# Tuning a nanobody against a fungal ABM domain

The target was an ABM domain-containing protein from Xylariomycetidae: MSGNLALTAVITLKAGKEKRFFELFQNCADYTTKNEPFVLIYELSQAGPEQGGKLTDVVVREVYENQAGFEKHMASGPVKAMIEAMGKEDLVESSRIVWQQPPKIGFSSRL

The starting binder was a 123-residue nanobody: QVQLVESGGGLAKPGGSLRLSCVATGTLGYVIARGWYRQAPGKDRELVAEIFRSGDETYADSVKGRFTISRDDAKNAVYLQMSDLKSEDTAVYYCNILALQETGGKILYYLYWGQGTRVTVSS

Here is the predicted structure of the unmutated complex.
Amino acid sequence: MSGNLALTAVITLKAGKEKRFFELFQNCADYTTKNEPFVLIYELSQAGPEQGGKLTDVVVREVYENQAGFEKHMASGPVKAMIEAMGKEDLVESSRIVWQQPPKIGFSSRL
Amino acid sequence: QVQLVESGGGLAKPGGSLRLSCVATGTLGYVIARGWYRQAPGKDRELVAEIFRSGDETYADSVKGRFTISRDDAKNAVYLQMSDLKSEDTAVYYCNILALQETGGKILYYLYWGQGTRVTVSS
Repeated sequence: MSGNLALTAVITLKAGKEKRFFELFQNCADYTTKNEPFVLIYELSQAGPEQGGKLTDVVVREVYENQAGFEKHMASGPVKAMIEAMGKEDLVESSRIVWQQPPKIGFSSRL
Repeated sequence: QVQLVESGGGLAKPGGSLRLSCVATGTLGYVIARGWYRQAPGKDRELVAEIFRSGDETYADSVKGRFTISRDDAKNAVYLQMSDLKSEDTAVYYCNILALQETGGKILYYLYWGQGTRVTVSS
């Protein structure tokens, strides 16, 4: 599956907007789990406070079978609703998205 | 600032045809999809057709075989060719663009909407 489309996003949420962002992302994740088998990974993590992280910092990892799967996901009702809400409610302070080539160095898991 | 302007709406008889156009002004970043929605009186807005960056197309079941979406990337335009029009197609039609944009030091997805163009199908 060397043709998979993978991305990692680092998002800093505005203070006090965490719960709302998680609610919206949860709706997308629920829809994705039920309806979108071409979405291979779809996960959100908060920064670890014991390691000096701020709870407004989140990391999202998404992997799709291909470009068409990504496009279908982005055009879905729950995702479009999330995009509109994020803009109208001004949820995000800063963000960066990196589309990734297949891993070149290291390993993914010892499990 | 991105603005979407629809045109081509109007009055048609059942079985007739109309061609809707939507031109975007301003700078668009990475466009994922362009589409048409419609809203009839007393009803929710619904997707009519969508064309993706990949060239894939999606249609509502109610318009399959009758409507065709197309685009002209050089003109920042998307079109809807409407054929075999029915009274049920009466609605305000809205252009929509989904794009990834860099704005104010952040990279976010945005949904842009036009103001709408009215289509009326009646005998």

The site spanned a helical stretch of the target from Gln67 to Met86, a loop carrying Asp90 and Val92, and a strand from Glu93 to Trp99. The nanobody's CDR1 and CDR2 loops faced the first part of the helical stretch, CDR3 reached across to the strand, and framework residues met target Lys80 and Glu84. Numbering is sequential along each chain and follows no antibody scheme.

All structures and binding changes here are computational predictions, not experimental observations. Each step mutated the nanobody and was compared with the baseline, the best design up to that point.

## Step 1: CDR2 and CDR3

With Ser54→Gly and Asp56→Glu in CDR2, plus Leu100→Phe and Leu111→Phe in CDR3, computed binding fell sharply. Ser54 had hydrogen-bonded to target Glu71, and Leu111 had rested against target Lys80 and Ile83. The variant could not be placed reliably on the target, so the cause stayed unclear.

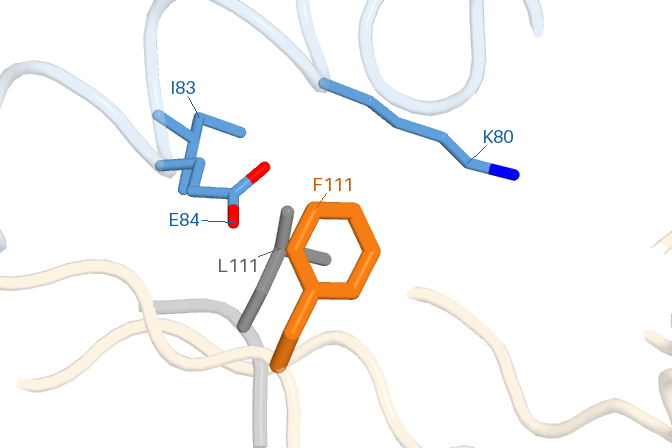
Leu111→Phe near target Lys80, Ile83 and Glu84, with the old side chain gray, the new one orange and target residues blue. Dashes in these pictures mark polar contacts in a single prediction; the discussion ignores those that don't recur across predictions.

## Step 2: Positions 54 and 110

Ser54→Gly with Tyr110→Asp lowered computed binding. Glycine kept the backbone hydrogen bond to target Glu71 but left no side chain against the helix. In CDR3, Asp110 only grazed target Ile83, as tyrosine had, while bringing a charge near that nonpolar residue. Either mutation could have been responsible.

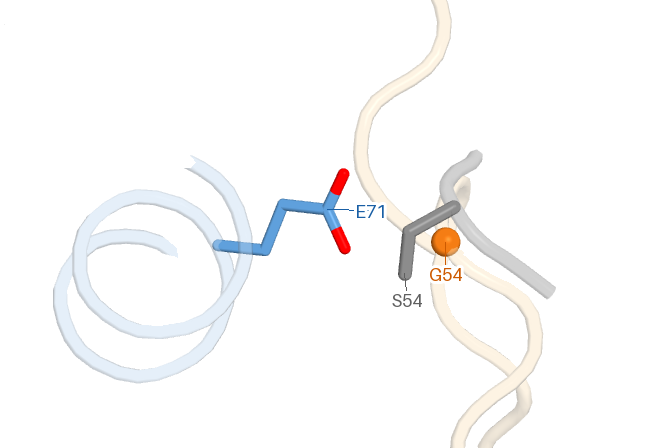
Ser54→Gly beside target Glu71.

## Step 3: Position 109

Tyr109→Lys in CDR3 sent computed binding far down. Tyrosine had covered a hydrophobic patch of target Phe70, Met74, Ile83 and Ile97, whereas lysine reached only Met74 and Ile83. The nanobody shifted, and its Tyr30 lost a hydrogen bond to target Gln67. A charge was probably a poor match for so greasy a surface.

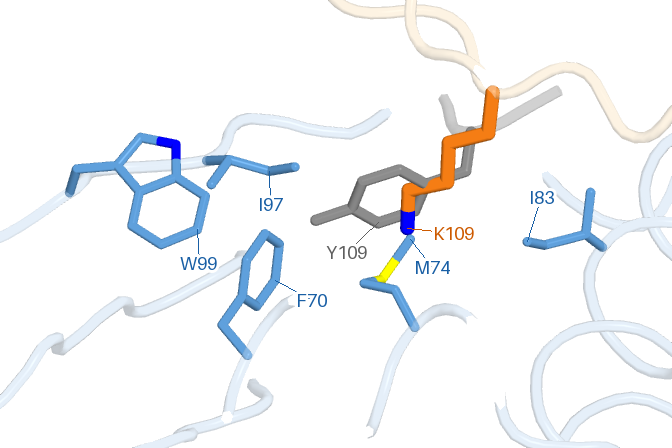
Tyr109→Lys among target Phe70, Met74, Ile83, Ile97 and Trp99.

## Step 4: CDR1 and CDR3

Ile32→Leu in CDR1, with Leu98→Ile, Tyr110→Leu and Leu111→Ile in CDR3, produced a large drop in computed binding. Ile32 and Leu98 had both touched target Met74, with Ile32 also meeting Phe70. All the replacements were hydrophobic, so shape may have mattered, but no dependable complex emerged to show how.

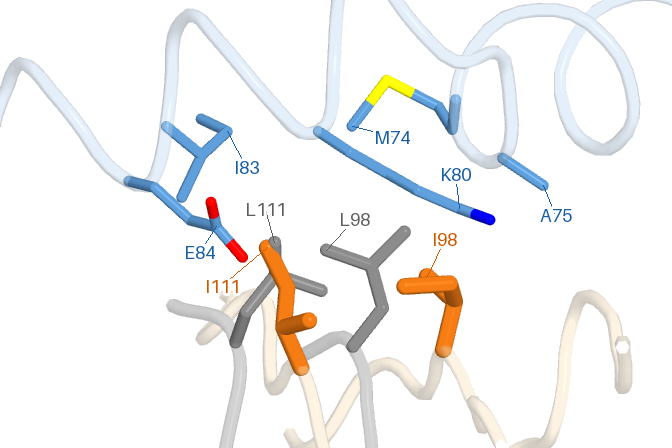
Leu111→Ile and Leu98→Ile near target Met74, Ala75, Lys80, Ile83 and Glu84.

## Step 5: Positions 54 and 105

Ser54→Val and Gly105→Pro raised computed binding, and the pair entered the baseline. Valine gave up serine's side-chain hydrogen bond to target Glu71, kept the backbone one, and nestled against target Gln67, Ala68 and Glu71. In CDR3, Gly105 had made no lasting contact, but proline lay against target Ser94 and formed a backbone hydrogen bond with Ser95.

Proline's rigidity may have steadied the loop along the strand, although the two mutations' contributions could not be separated.

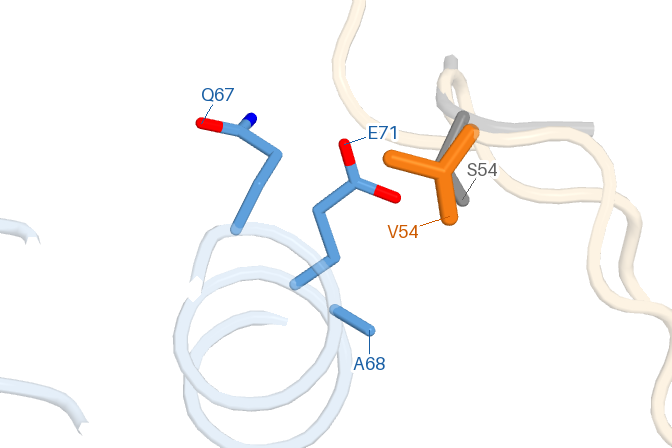
Ser54→Val beside target Gln67, Ala68 and Glu71.

## Step 6: All three CDRs

Computed binding plunged with Tyr30→Asp, Phe52→Gly, Leu100→Ile and Leu111→His. Tyr30 had hydrogen-bonded to target Gln67, Phe52 had covered target Glu71 and Ala75, and Leu111 had lain against target Lys80, Ile83 and Glu84. Replacing these with smaller or more polar residues plausibly removed too much support, but the predicted arrangement was too uncertain to tell.

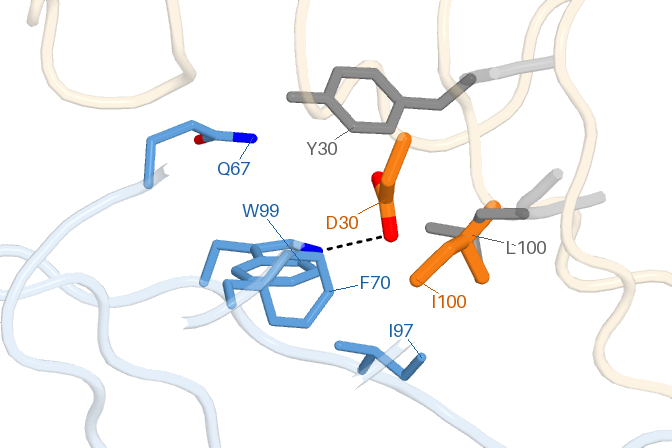
Leu100→Ile and Tyr30→Asp near target Gln67, Phe70, Ile97 and Trp99.

## Step 7: Position 108

Leu108→Met in CDR3 left computed binding about level. The longer side chain kept leucine's contact with target Val92 and also reached Met86. That extra touch brought no clear gain, and the baseline kept leucine.

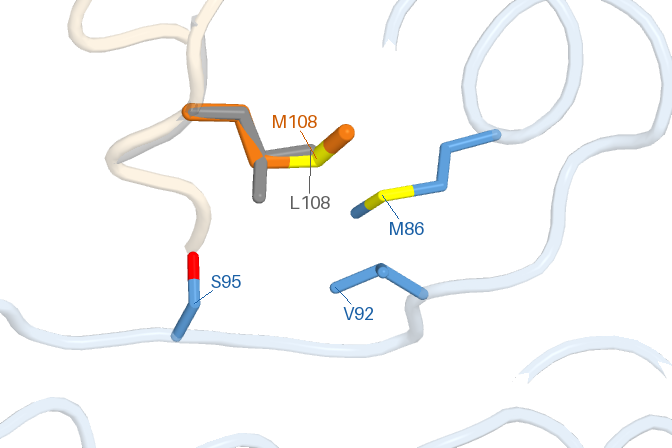
Leu108→Met near target Met86, Val92 and Ser95.

## Step 8: CDR2 and CDR3

Phe52→Leu, Asp56→Glu, Ile107→Glu and Leu108→Met together pushed computed binding up, and all four were carried forward. In CDR2, Leu52 stayed against target Glu71 and traded Ala75 for Lys72. Asp56 had only skimmed target Ala68, while the longer Glu56 formed a salt bridge with Lys72.

In CDR3, Glu107 extended isoleucine's backbone bonding with target Ser95, lay against Ile97 and hydrogen-bonded to that residue's backbone. Exposed backbone along a strand can suit such a polar side chain. Met108 again reached target Met86, but it had been neutral alone, so the gain probably involved the other mutations.

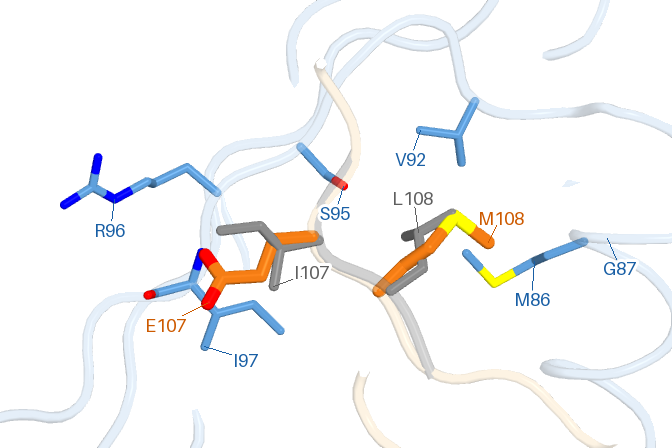
Ile107→Glu and Leu108→Met near target Met86, Val92, Ser95, Arg96 and Ile97.

## Step 9: Position 110

Tyr110→Trp made little difference to computed binding and was not kept. Tyrosine had brushed target Ile83, and the larger ring settled against target Gly87 instead. This CDR3 position appeared peripheral, with little to gain from added bulk.

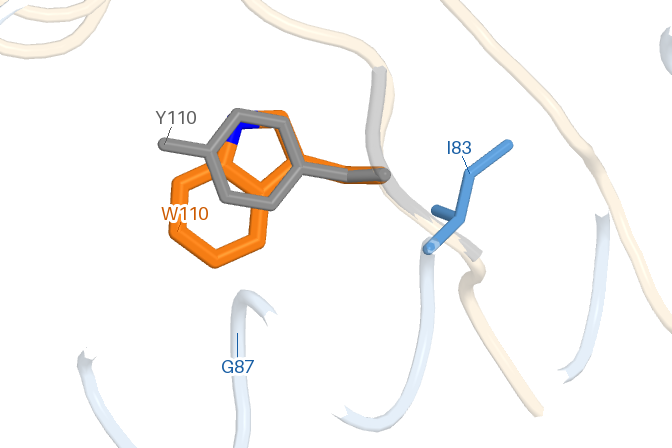
Tyr110→Trp near target Ile83 and Gly87.

## Step 10: Positions 56 and 100

After Glu56→Asp and Leu100→Phe, computed binding held roughly steady, as did the baseline. The shorter acid lost the salt bridge to target Lys72, and Phe100, like leucine, only skimmed target Ile97. The bridge therefore seemed dispensable, perhaps because water competes well for surface charges.

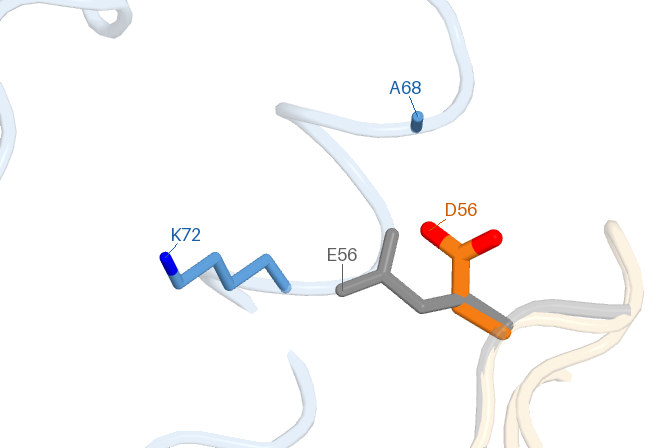
Glu56→Asp near target Ala68 and Lys72.

## Step 11: Positions 50 and 107

Glu50→Phe in CDR2 and Glu107→Phe in CDR3 drove computed binding steeply down. Glu50 had formed a salt bridge with target Lys80, and Glu107's side chain had hydrogen-bonded to the backbone of target Ile97. Phenylalanine can do neither, a plausible explanation, though no trustworthy complex was obtained to check it.

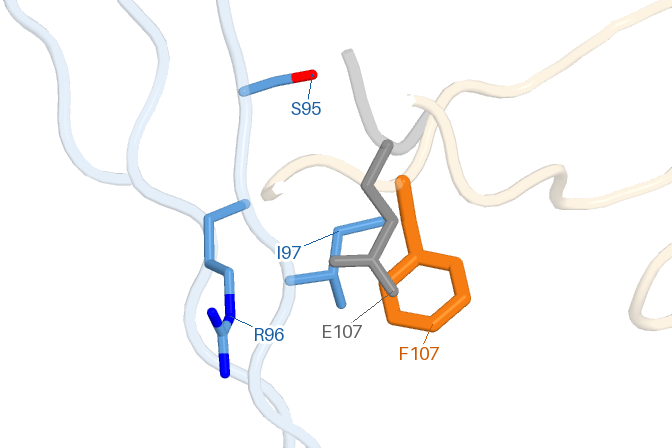
Glu107→Phe, laid onto the baseline's pose, near target Ser95, Arg96 and Ile97.

## Step 12: Position 109

Computed binding rose with Tyr109→Pro, which joined the baseline. Proline kept contact with target Met74 and Ile83 but gave up Phe70 and Ile97, while the binder's Glu107 newly touched target Arg96.

Contacts alone did not explain the gain, since lysine had reached the same residues in step 3 and fared badly. Proline is uncharged and restricts the backbone, so it may have suited the hydrophobic patch while holding CDR3 in a favorable shape.

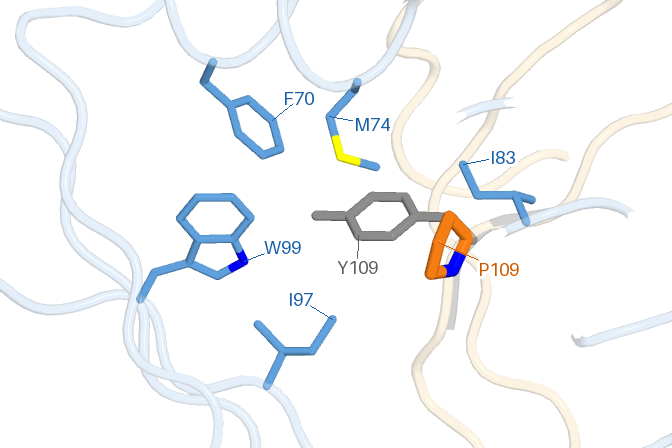
Tyr109→Pro among target Phe70, Met74, Ile83, Ile97 and Trp99.

## Step 13: Position 111

Leu111→Tyr reduced computed binding. Leucine had fitted against target Lys80, Ile83 and Glu84, and tyrosine lost the contact with Glu84. A broad, flat ring probably matched this part of the helix less well than a compact aliphatic group.

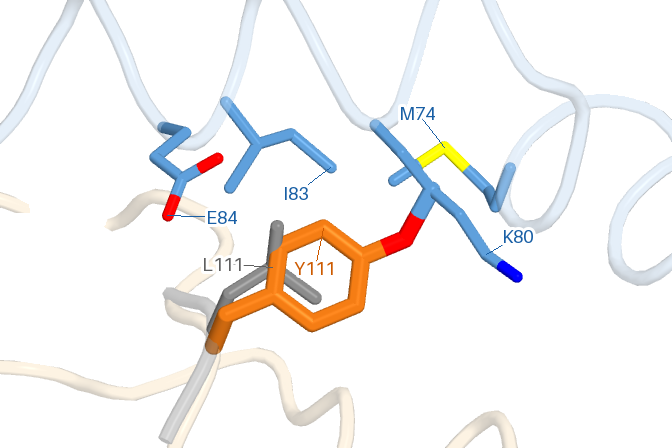
Leu111→Tyr near target Met74, Lys80, Ile83 and Glu84.

## Step 14: Position 111

With Leu111→Ile, computed binding was essentially unchanged, and leucine stayed. Isoleucine preserved the contacts with target Lys80, Ile83 and Glu84, suggesting that size and hydrophobicity mattered more here than the branching point. It also showed that this mutation was tolerable apart from its companions in step 4, at least on this baseline.

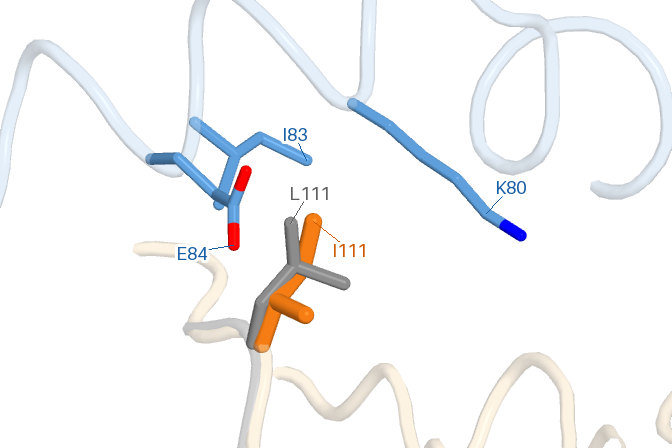
Leu111→Ile beside target Lys80, Ile83 and Glu84.

## Step 15: CDR2 and CDR3

Leu52→Phe, Leu98→Ile, Pro109→Ala and Leu111→Glu took computed binding down. Phe52 swapped target Lys72 for Ala75, and both Ile98 and Ala109 lost touch with target Met74. Glu111 put a negative charge beside target Glu84, and the binder's framework Trp113 lost its hydrogen bond to that residue. Repulsion and poorer coverage of Met74 were both plausible causes.

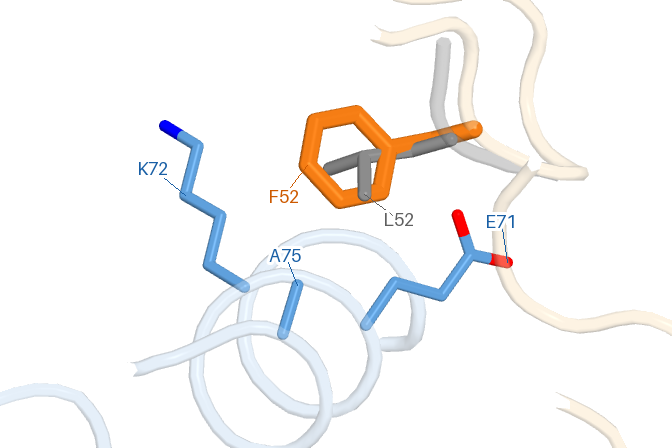
Leu52→Phe near target Glu71, Lys72 and Ala75.

## Step 16: CDR2 and CDR3

The combination of Arg53→Asn, Val54→Lys, Leu98→Phe and Glu107→Tyr cut computed binding heavily. Asn53 and Lys54 kept their backbone bonds to target Glu71 but made less side-chain contact with the helix. Phe98 added contacts with target Lys80 and Ile83. Tyr107, however, lost the hydrogen bonds to target Ser95 and Ile97, and Pro105 left target Ser94. A looser hold on the strand may have contributed.

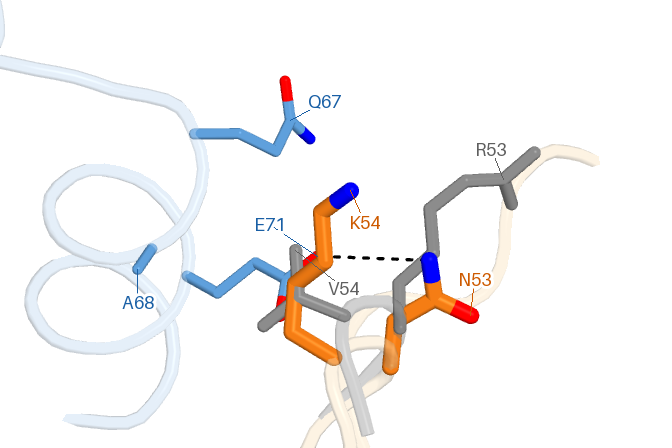
Val54→Lys and Arg53→Asn near target Gln67, Ala68 and Glu71.

## Step 17: Position 111

Computed binding declined with Leu111→Pro. The small ring touched target Ile83 but no longer reached Lys80 or Glu84. Together with the tyrosine and isoleucine results, this suggested that the position needed a side chain shaped to span that whole helical surface.

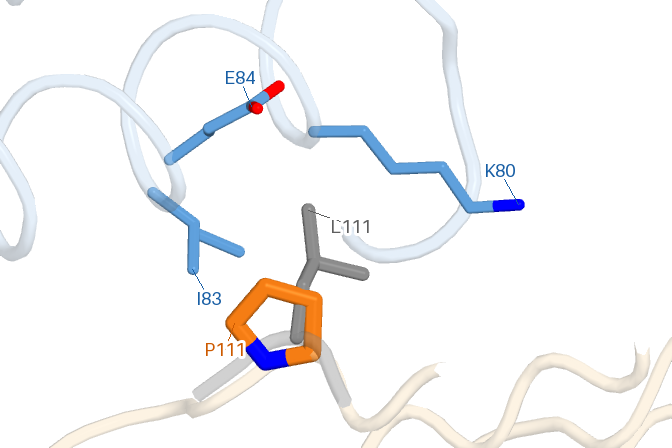
Leu111→Pro near target Lys80, Ile83 and Glu84.

## Step 18: CDR2 and CDR3

Arg53→Asn, Val54→Arg, Lys106→Gln and Glu107→Val brought a steep fall in computed binding. Arg54 retained valine's contacts, and Asn53 kept the backbone bond to target Glu71. Gln106 lost lysine's salt bridge to target Asp90 and its hydrogen bond to the Val92 backbone. Val107 no longer bonded to the backbone of target Ile97, and Pro105 came away from the strand. These CDR3 losses were a likely, but not isolated, cause.

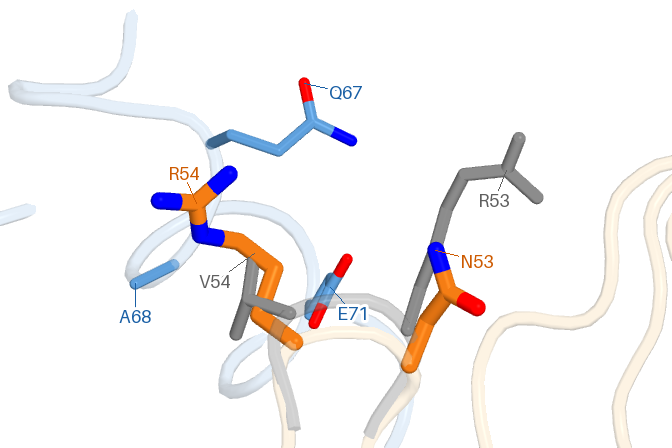
Val54→Arg and Arg53→Asn near target Gln67, Ala68 and Glu71.

## Step 19: CDR2 and CDR3

Arg53→Ala, Glu56→Asp, Met108→Leu and Leu111→Ile scarcely moved computed binding, and none was adopted. Ala53 kept the backbone bond to target Glu71, and Ile111 matched leucine's contacts. The salt bridge to target Lys72 and the contact with target Met86 both disappeared, again suggesting that neither was essential.

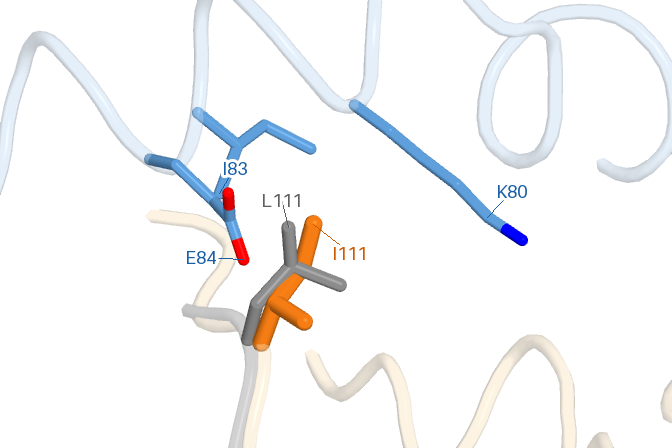
Leu111→Ile against target Lys80, Ile83 and Glu84.

## The final design

The best design came from step 12: QVQLVESGGGLAKPGGSLRLSCVATGTLGYVIARGWYRQAPGKDRELVAEILRVGEETYADSVKGRFTISRDDAKNAVYLQMSDLKSEDTAVYYCNILALQETGPKEMPYLYWGQGTRVTVSS

It carried Phe52→Leu, Ser54→Val, Asp56→Glu, Gly105→Pro, Ile107→Glu, Leu108→Met and Tyr109→Pro. Its computed binding was far above that of the starting nanobody, and its interface was predicted with confidence.

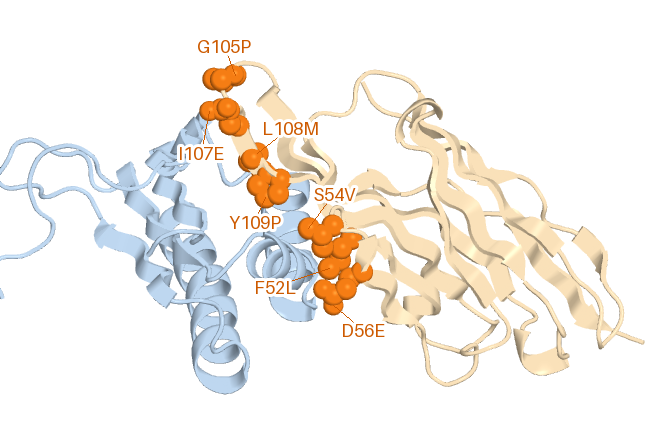
The final complex, with the target pale blue, the binder pale orange and side chains that differ from the start shown as orange spheres.

## What this target wants

The predictions favor nonpolar cover over target Phe70, Met74 and Ile83, supplied by binder Ile32, Leu98 and Pro109. The clearest evidence came from single mutations: position 109 did better with proline than tyrosine and did badly with lysine, while position 111 preferred leucine or isoleucine to tyrosine or proline.

Along the target's loop and strand, they favor a CDR3 with Pro105 pairing with Ser95, Lys106 meeting Asp90, and Glu107 bonding to the backbone of Ile97. On the helices, they favor Val54 against target Gln67, Ala68 and Glu71, and keeping Glu50 beside target Lys80. These preferences are less certain because they came from combined mutations.

Binder positions 53, 56, 100, 108 and 110 tolerated some substitutions. The predictions argue against putting a charge in the hydrophobic patch, placing an acid beside target Glu84, or giving up the hydrogen bonds that held CDR3 along the strand.